# Substitutions in a minibinder against a GreA/GreB family elongation factor

The target is a GreA/GreB family elongation factor from a Flavobacteriales bacterium.

Target sequence: METKTKNIIVTENDHKVFKKLIETSYTVDPVEKKSHGKLYEELKTATIVSEKEFPLKVVRLNSLVTIQTTFGRKDNIQLVLPHEGDLSKRKLSIMSPMGSALLGYAEGDKVTWNLPKGEEKIIIEKVINEINAV

Starting binder: MSREEKIEELADLLVEVAKRNGGREEPVRRVLSEIPPNNKSYLEEIAFLLSDELDADPEIKKKVLEIIQKLQ

A model of the two together, with the target as the first chain:
């Protein structure tokens, strides 16, 4: 069940990585600035969990995500670090307006995608995470 | 070629691929009508959302990817 009062969920390491990326990023794009600001505020109230406790259906770095948008349903979107972005391989930067909107939310959640003159809702339909137990 | 001209060409290609492949043309037209010519990030996200439509049109996909590369 989607709820707007739910804090995003991240691991401690991911929290540090995302905070650092926002603090060191520079963009002149006002929508990117707004999206980064939103994620920065969400990080302040994030629920921080261990790797073992991280829910398998929550979006994080390297998640494969299926979403529903007004443009249609899209699958096989991988969330990646900014320098790993690659449209031809469906790798979406977590620092993009859409990528930053998805981070820390779960299957079934509705998130806000910022646009120049408004907002759109994205429904997270499926999240696939690998188990990183090494 | 100017950055503005590249963005306009990219927008035209995205509208065409949506139209030709049953995509939802209205969201693309709405975003394009509101974008200053220099807002690459939206065009990239629209192209990302039209990836199935782009896969159906290899010629348009190639042009889209080339333009995005040159905007860097």
């Amino acid at each position: 069940m989607e709820t707007k009062t739910k804090n995003i969920i991240v691991t401690e390491n991911d929290h540090k990585v995302f905070k650092k990326l926002i603090e060191t990023s520079y963009t002149v794009d006002p929508v990117e600035k707004k999206s980064h600001g939103k994620l920065y505020e969400e990080l302040k109230t994030a629920t921080i969990v261990s790797e073992k406790e991280f829910p398998l259906k929550v979006v994080r770095l390297n998640s494969l995500v299926t979403i529903q948008t007004t443009f249609g349903r899209k699958d096989n979107i991988q969330l990646v670090l900014p320098h790993e972005g690659d449209l031809s391989k469906r790798k979406l930067s977590i620092m993009s307006p859409m990528g930053s909107a998805l981070l820390g939310y779960a299957e079934g959640d509705k998130v806000t995608w910022n646009l120049p003159k408004g907002e759109e809702k994205i429904i997270i339909e499926k999240v696939i995470n690998e188990i990183n137990a090494v | 070629m100017s950055r503005e001209e590249k963005i306009e060409e990219l927008a035209d290609l995205l509208v065409e691929v949506a139209k030709r492949n049953g995509g939802r043309e209205e969201p693309v037209r709405r975003v394009l009508s509101e974008i200053p010519p220099n807002n690459k990030s939206y065009l990239e996200e629209i192209a990302f959302l039209l990836s199935d439509e782009l896969d159906a049109d290899p010629e348009i996909k190639k042009k889209v990817l080339e333009i995005i590369q040159k905007l860097q």

All structures and outcomes here are computed predictions, untested by experiment.

## Around target F71, L87 and R90

Step 1 pairs P27E in helix 2 with A47F in helix 3, where proline rests on target F71 and alanine on target L87. Computed against the starting baseline, the pair is flat for binding. E27 only grazes target F71, while F47 still meets target L87, apparently gaining little from its bulk. Neither is kept.

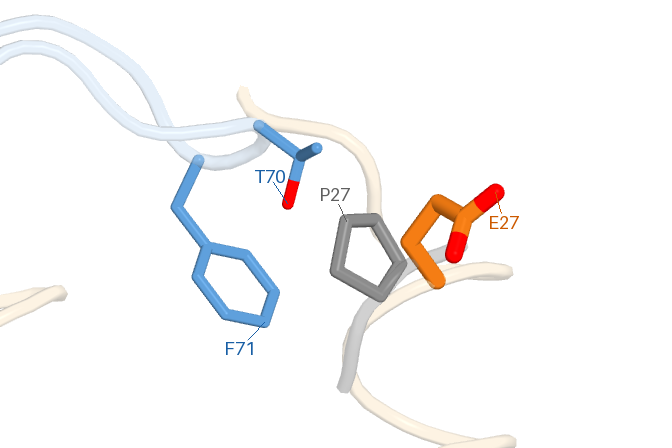
P27E beside target T70 and F71, with the old side chain gray, the new one orange and target residues blue. Only one of the repeated predictions is pictured each time, with dashes for its possible hydrogen bonds; the text goes by what most predictions agree on, which may be fewer bonds.

Step 2 makes S51Q and D52W in helix 3, replacing a hydrogen bond and a salt bridge to target R90. The pair renders the binder less potent in the prediction and is dropped. Neither new residue can be placed reliably, so the loss of charge pairing is only a possible cause.

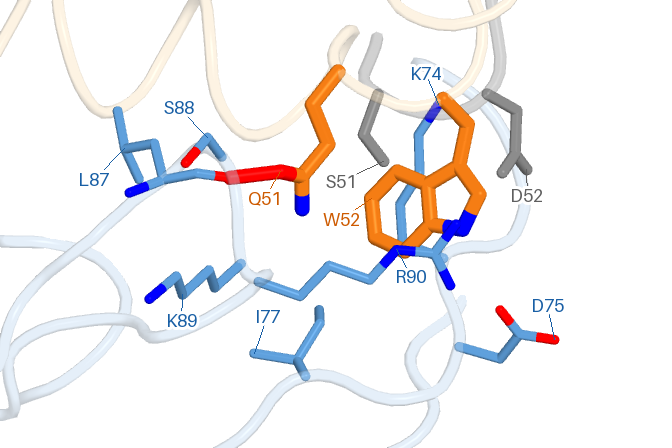
S51Q and D52W near target K74, L87 and R90.

Step 3 tries I67V at a helix 4 position with no lasting target contact. The substitution is neutral for predicted affinity. Valine finds no partner either, which probably explains the result, and the baseline stands.

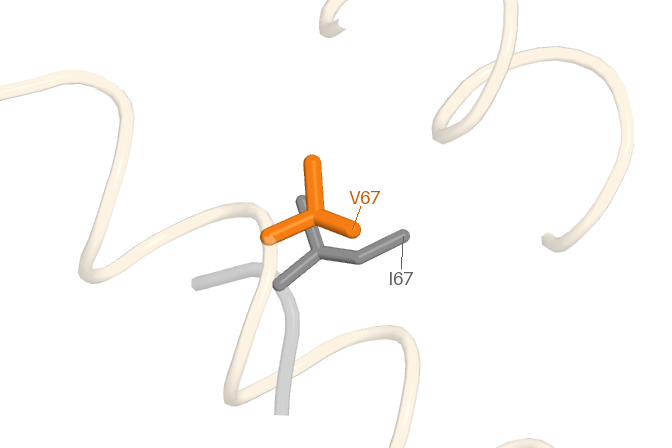
Binder I67V, with no target residue near enough to draw.

Step 4 combines E45P and S51M in helix 3. E45 hydrogen-bonds to target S96, W113 and the M98 backbone, and S51 to target R90. It would seem that the pair leaves predicted affinity where it was. Proline retains only packing on target W113, but methionine spans target L87 and R90, and binder L50 meets target F71. Gains may offset losses; neither substitution is kept.

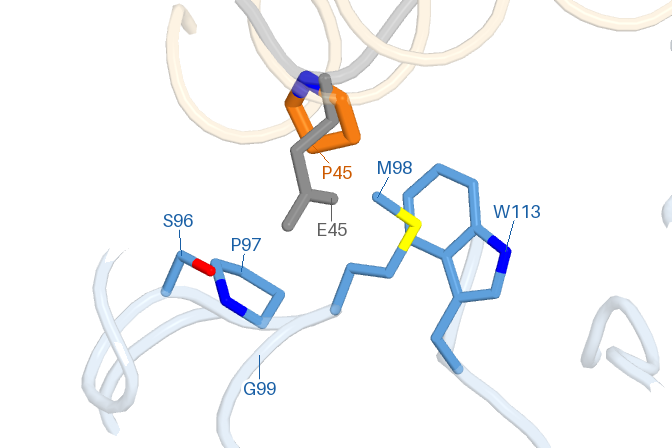
E45P beside target S96, P97, M98 and W113.

Step 5 brings E34Q, where helix 2 touches target K117, and S51I, replacing the serine bonded to target R90. When these are applied, modelled binding should strengthen, and they enter the baseline. Q34 adds target L115, while I51 covers target L87 and R90. Binder V31, Y42 and L50 also gain contacts. Broader packing is the likely benefit, though neither substitution is tested alone.

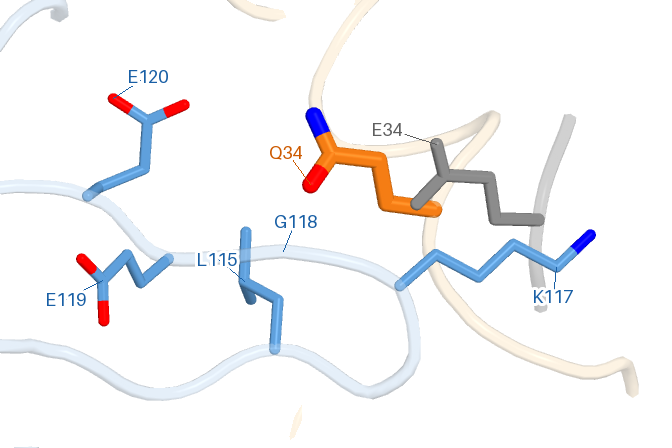
E34Q near target L115, K117 and E120.

Step 6 tests I51V with L65Y in helix 4. Both old residues lie against target L87, and I51 also against target R90. Computed against the baseline, the outcome is negative for binding. Valine loses steady contact, tyrosine merely brushes target L87 and S88, and binder F48 leaves target K91 and L92. This patch seems to loosen, and both are discarded.

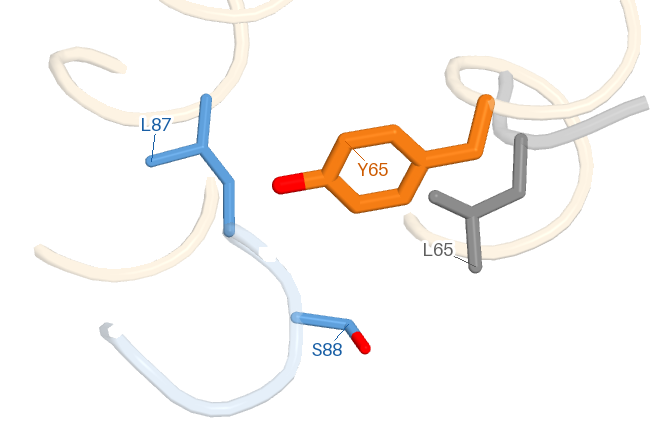
L65Y beside target L87 and S88.

## Target W113 and the L87 loop

Step 7 introduces E45D, at the hydrogen bonds to target S96, M98 and W113, and K61M, where helix 4 touches target S88. Together they render the binder more potent in the prediction and are carried forward. Aspartate preserves those bonds, methionine skims target L87, and binder S41 and A47 gain packing as a few other contacts lapse. A shorter acid may seat helix 3 closer, but its contribution is not isolated.

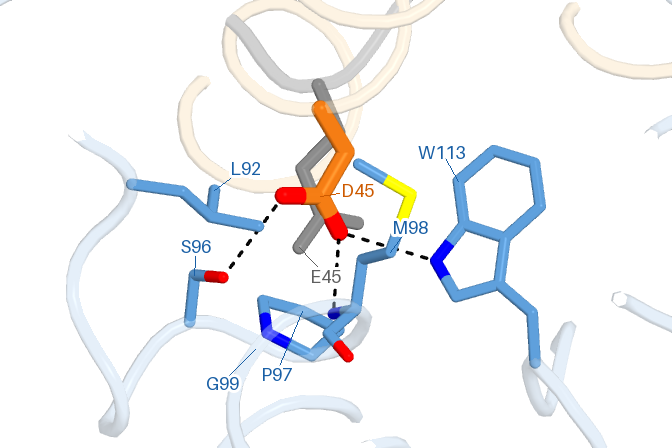
E45D among target S96, P97, M98 and W113.

Step 8 places M61Y and L65F in helix 4, where methionine grazes target L87 and leucine rests on target L87 and S88. The substitutions reduce predicted affinity and are set aside. Y61 settles on target L87, but F65 has no stable partner and binder P36 leaves target P116. Losing the leucine's fit may outweigh the new contact.

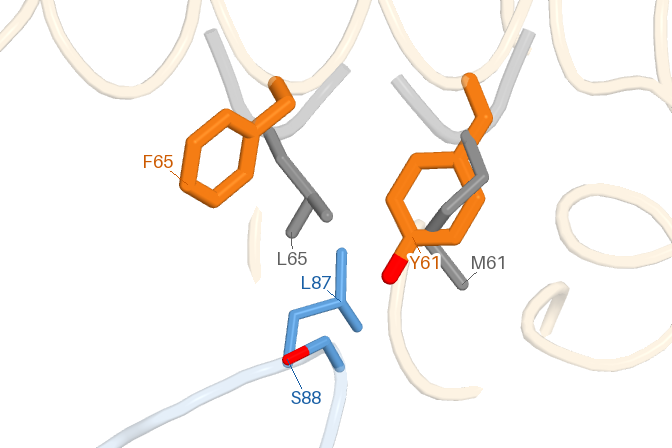
M61Y and L65F near target L87 and S88.

Step 9 joins P36F, in a loop touching target P116, with I51A, over target L87 and R90. The pair appears to leave computed affinity lower, so the baseline stays. F36 makes no consistent contact, and A51 reaches only target R90. Either loss of nonpolar packing could be responsible.

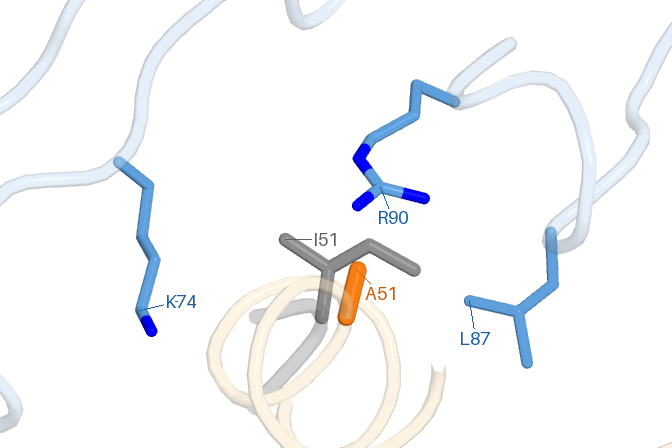
I51A near target K74, L87 and R90.

## Around target K74 and R90

Step 10 makes S33Y and D52E. The helix 2 serine scarcely meets target K117, while the aspartate forms salt bridges with target K74 and R90. With both applied, binding is expected to weaken, and neither is kept. Y33 remains marginal. E52 holds target R90 but trades the K74 bridge for a backbone hydrogen bond to target D75, whose nearby negative charge may repel it.

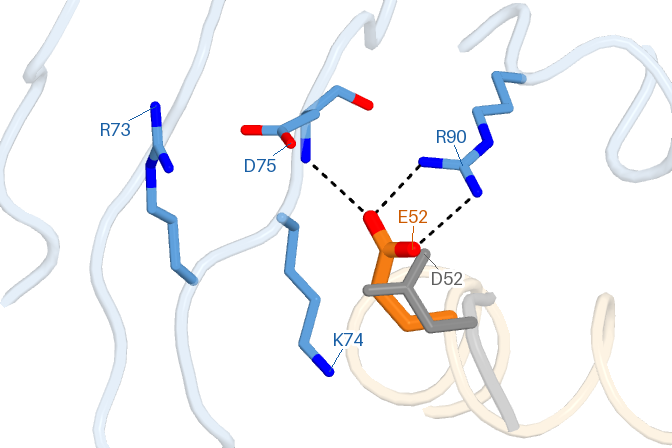
D52E among target K74, D75 and R90.

Step 11 alters two loops with R24K and N39E. Arginine bonds to the target T70 backbone and lies on F71; asparagine bonds to target D29. The computed comparison is flat for binding, and the baseline holds. K24 bonds to the target F71 backbone and E39 touches target V31, but they approach like charges, target K74 and D29 respectively, perhaps cancelling any benefit.

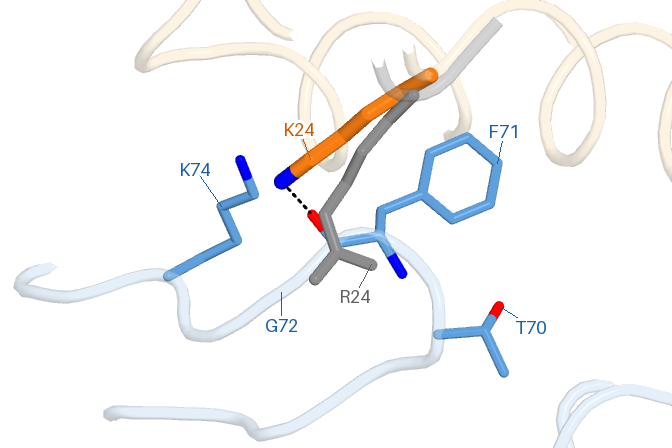
R24K beside target T70, F71 and K74.

Step 12 makes Y42L and F48Y in helix 3. Y42 sits among target V31, P97 and W113 through P116, bonding to the N114 backbone; F48 lies against target L87 and R90 through L92. The substitutions enhance predicted affinity and join the baseline. L42 retains most packing without the bond, and D45 loses its bond to target S96. Y48 keeps its packing and adds hydrogen bonds to the target L87 and K91 backbones. That hydroxyl plausibly helps, although L42 may contribute too.

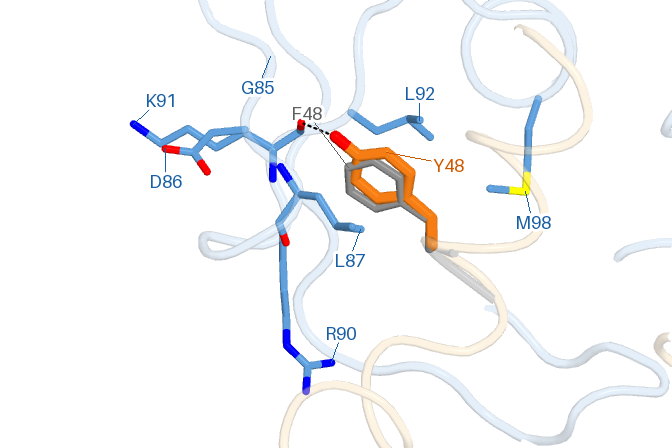
F48Y among target L87, R90, K91 and L92.

Step 13 tries R30D in helix 2 and D55Y in helix 3. R30 bonds to target T70 and pairs with target E120; D55 pairs with target R90. Predicted affinity would seem to stay where it was, and neither is retained. D30 disengages, while Y55 lies on target S88 and R90 and bonds to the S88 backbone, possibly compensating for the lost salt bridges.

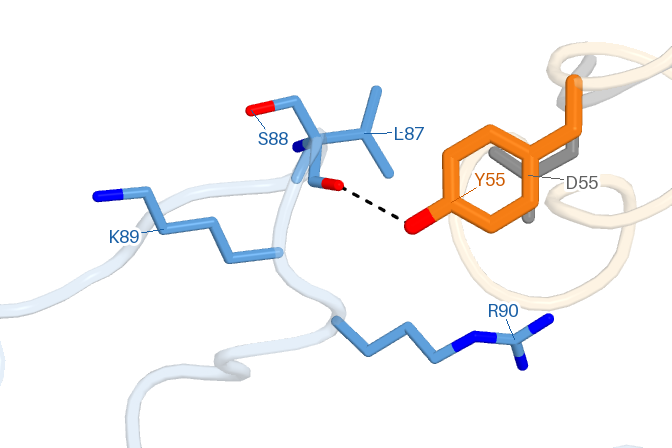
D55Y beside target S88 and R90.

## The target F71 and W113 surface and its flanks

Step 14 combines V31A and A47Y. Binder V31, in helix 2, contacts target F71, W113, L115 and E120, and A47 touches target L87. When these are applied, modelled binding should weaken sharply, so both are dropped. A31 hardly reaches target F71. Y47 bonds to the target L87 backbone, but binder I51 loses that residue. A hydrophobic cavity, crowding by tyrosine, or both could explain the drop.

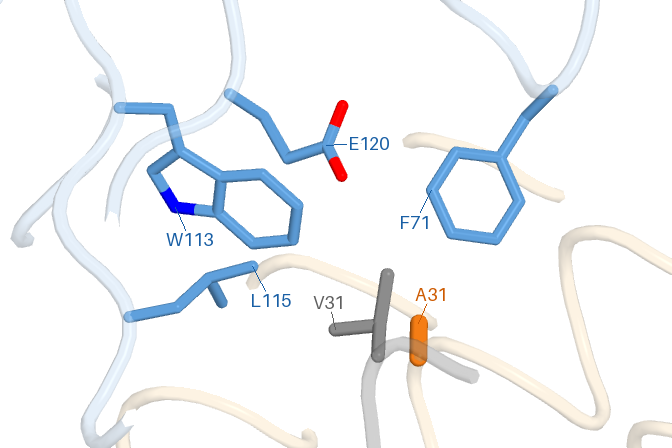
Binder V31A facing target F71, W113, L115 and E120.

Step 15 tests L65F alone, replacing the leucine on target L87 and S88. Computed against the baseline, it is negative for binding, and leucine stays. The ring only brushes target D86 and S88. Consistent with steps 6 and 8, an aromatic side chain seems to fit this loop less well.

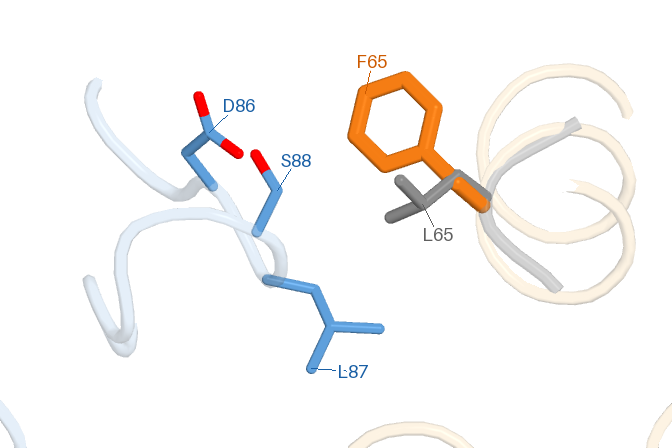
L65F near target D86, L87 and S88.

Step 16 makes D55E, lengthening an acid paired with target R90. It renders the binder more potent in the prediction and is adopted. The salt bridge persists; elsewhere, binder P27 gains target F71 and Q34 gains target P116 and a K117 backbone bond, while binder I46 leaves target W113. Extra reach may let the binder settle more comfortably, though the local contacts alone do not explain the gain.

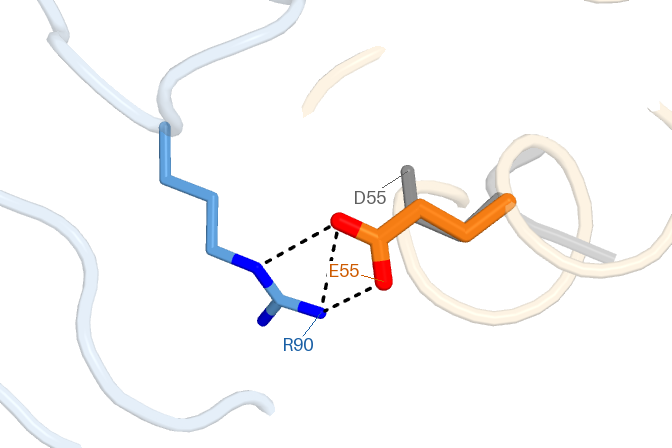
D55E beside target R90.

Step 17 pairs I46V and L49D in helix 3. Both old residues touch target F71, and L49 also meets target T69, M98 and W113. The pair renders the binder far less potent in the prediction and is discarded. V46 keeps its contact. D49 hydrogen-bonds to target T69 but loses M98 and W113, suggesting a heavy cost for placing charge in a hydrophobic site, though I46V may share the blame.

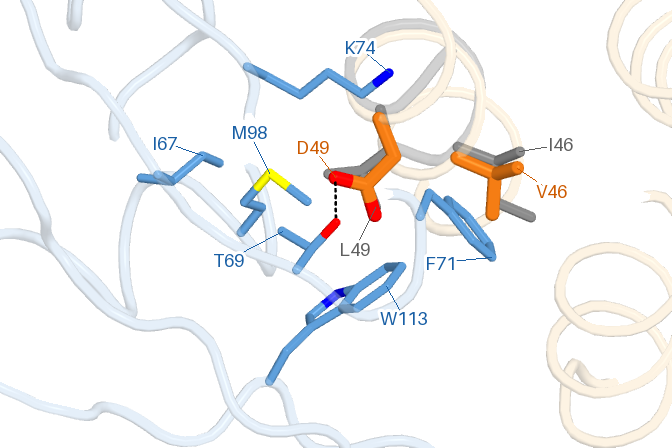
L49D and I46V against target T69, F71, M98 and W113.

## The whole interface

The best design, from step 16, carries E34Q, Y42L, E45D, F48Y, S51I, D55E and K61M, and is predicted to bind far better than the start.

Final binder: MSREEKIEELADLLVEVAKRNGGREEPVRRVLSQIPPNNKSLLEDIAYLLIDELEADPEIMKKVLEIIQKLQ

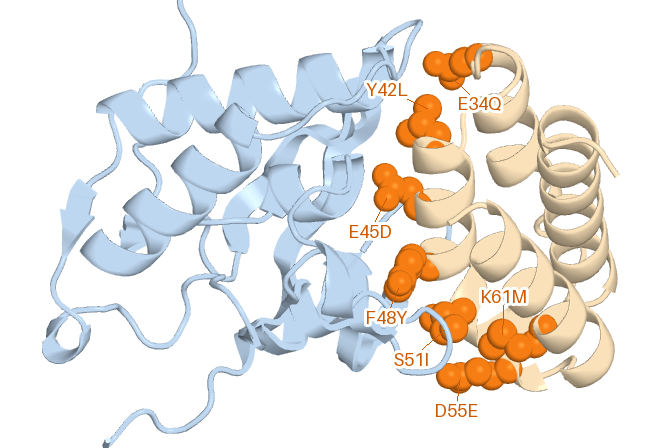
The final complex, with the target pale blue, the binder pale orange and substituted side chains as orange spheres.

The predictions favor a hydrophobic center, with binder V31, L42 and L49 covering the surface around target F71, M98, W113 and L115. Beside it, they favor a short hydrogen-bonding acid at binder position 45 and glutamine at 34. The target L87 loop appears to suit aliphatic binder residues I51 and L65, with Y48 bonding to its backbone, while binder D52 and E55 complement the positive patch of target K74 and R90. Most of these preferences come from paired substitutions; only those at 55 and 65 are isolated.

The predictions disfavor an aromatic residue at binder position 65 and, on paired evidence, charge at 49, smaller side chains at 31 or 51, and a longer or bulkier residue at 52. A new hydrogen bond does not appear to make up for lost packing in the hydrophobic center.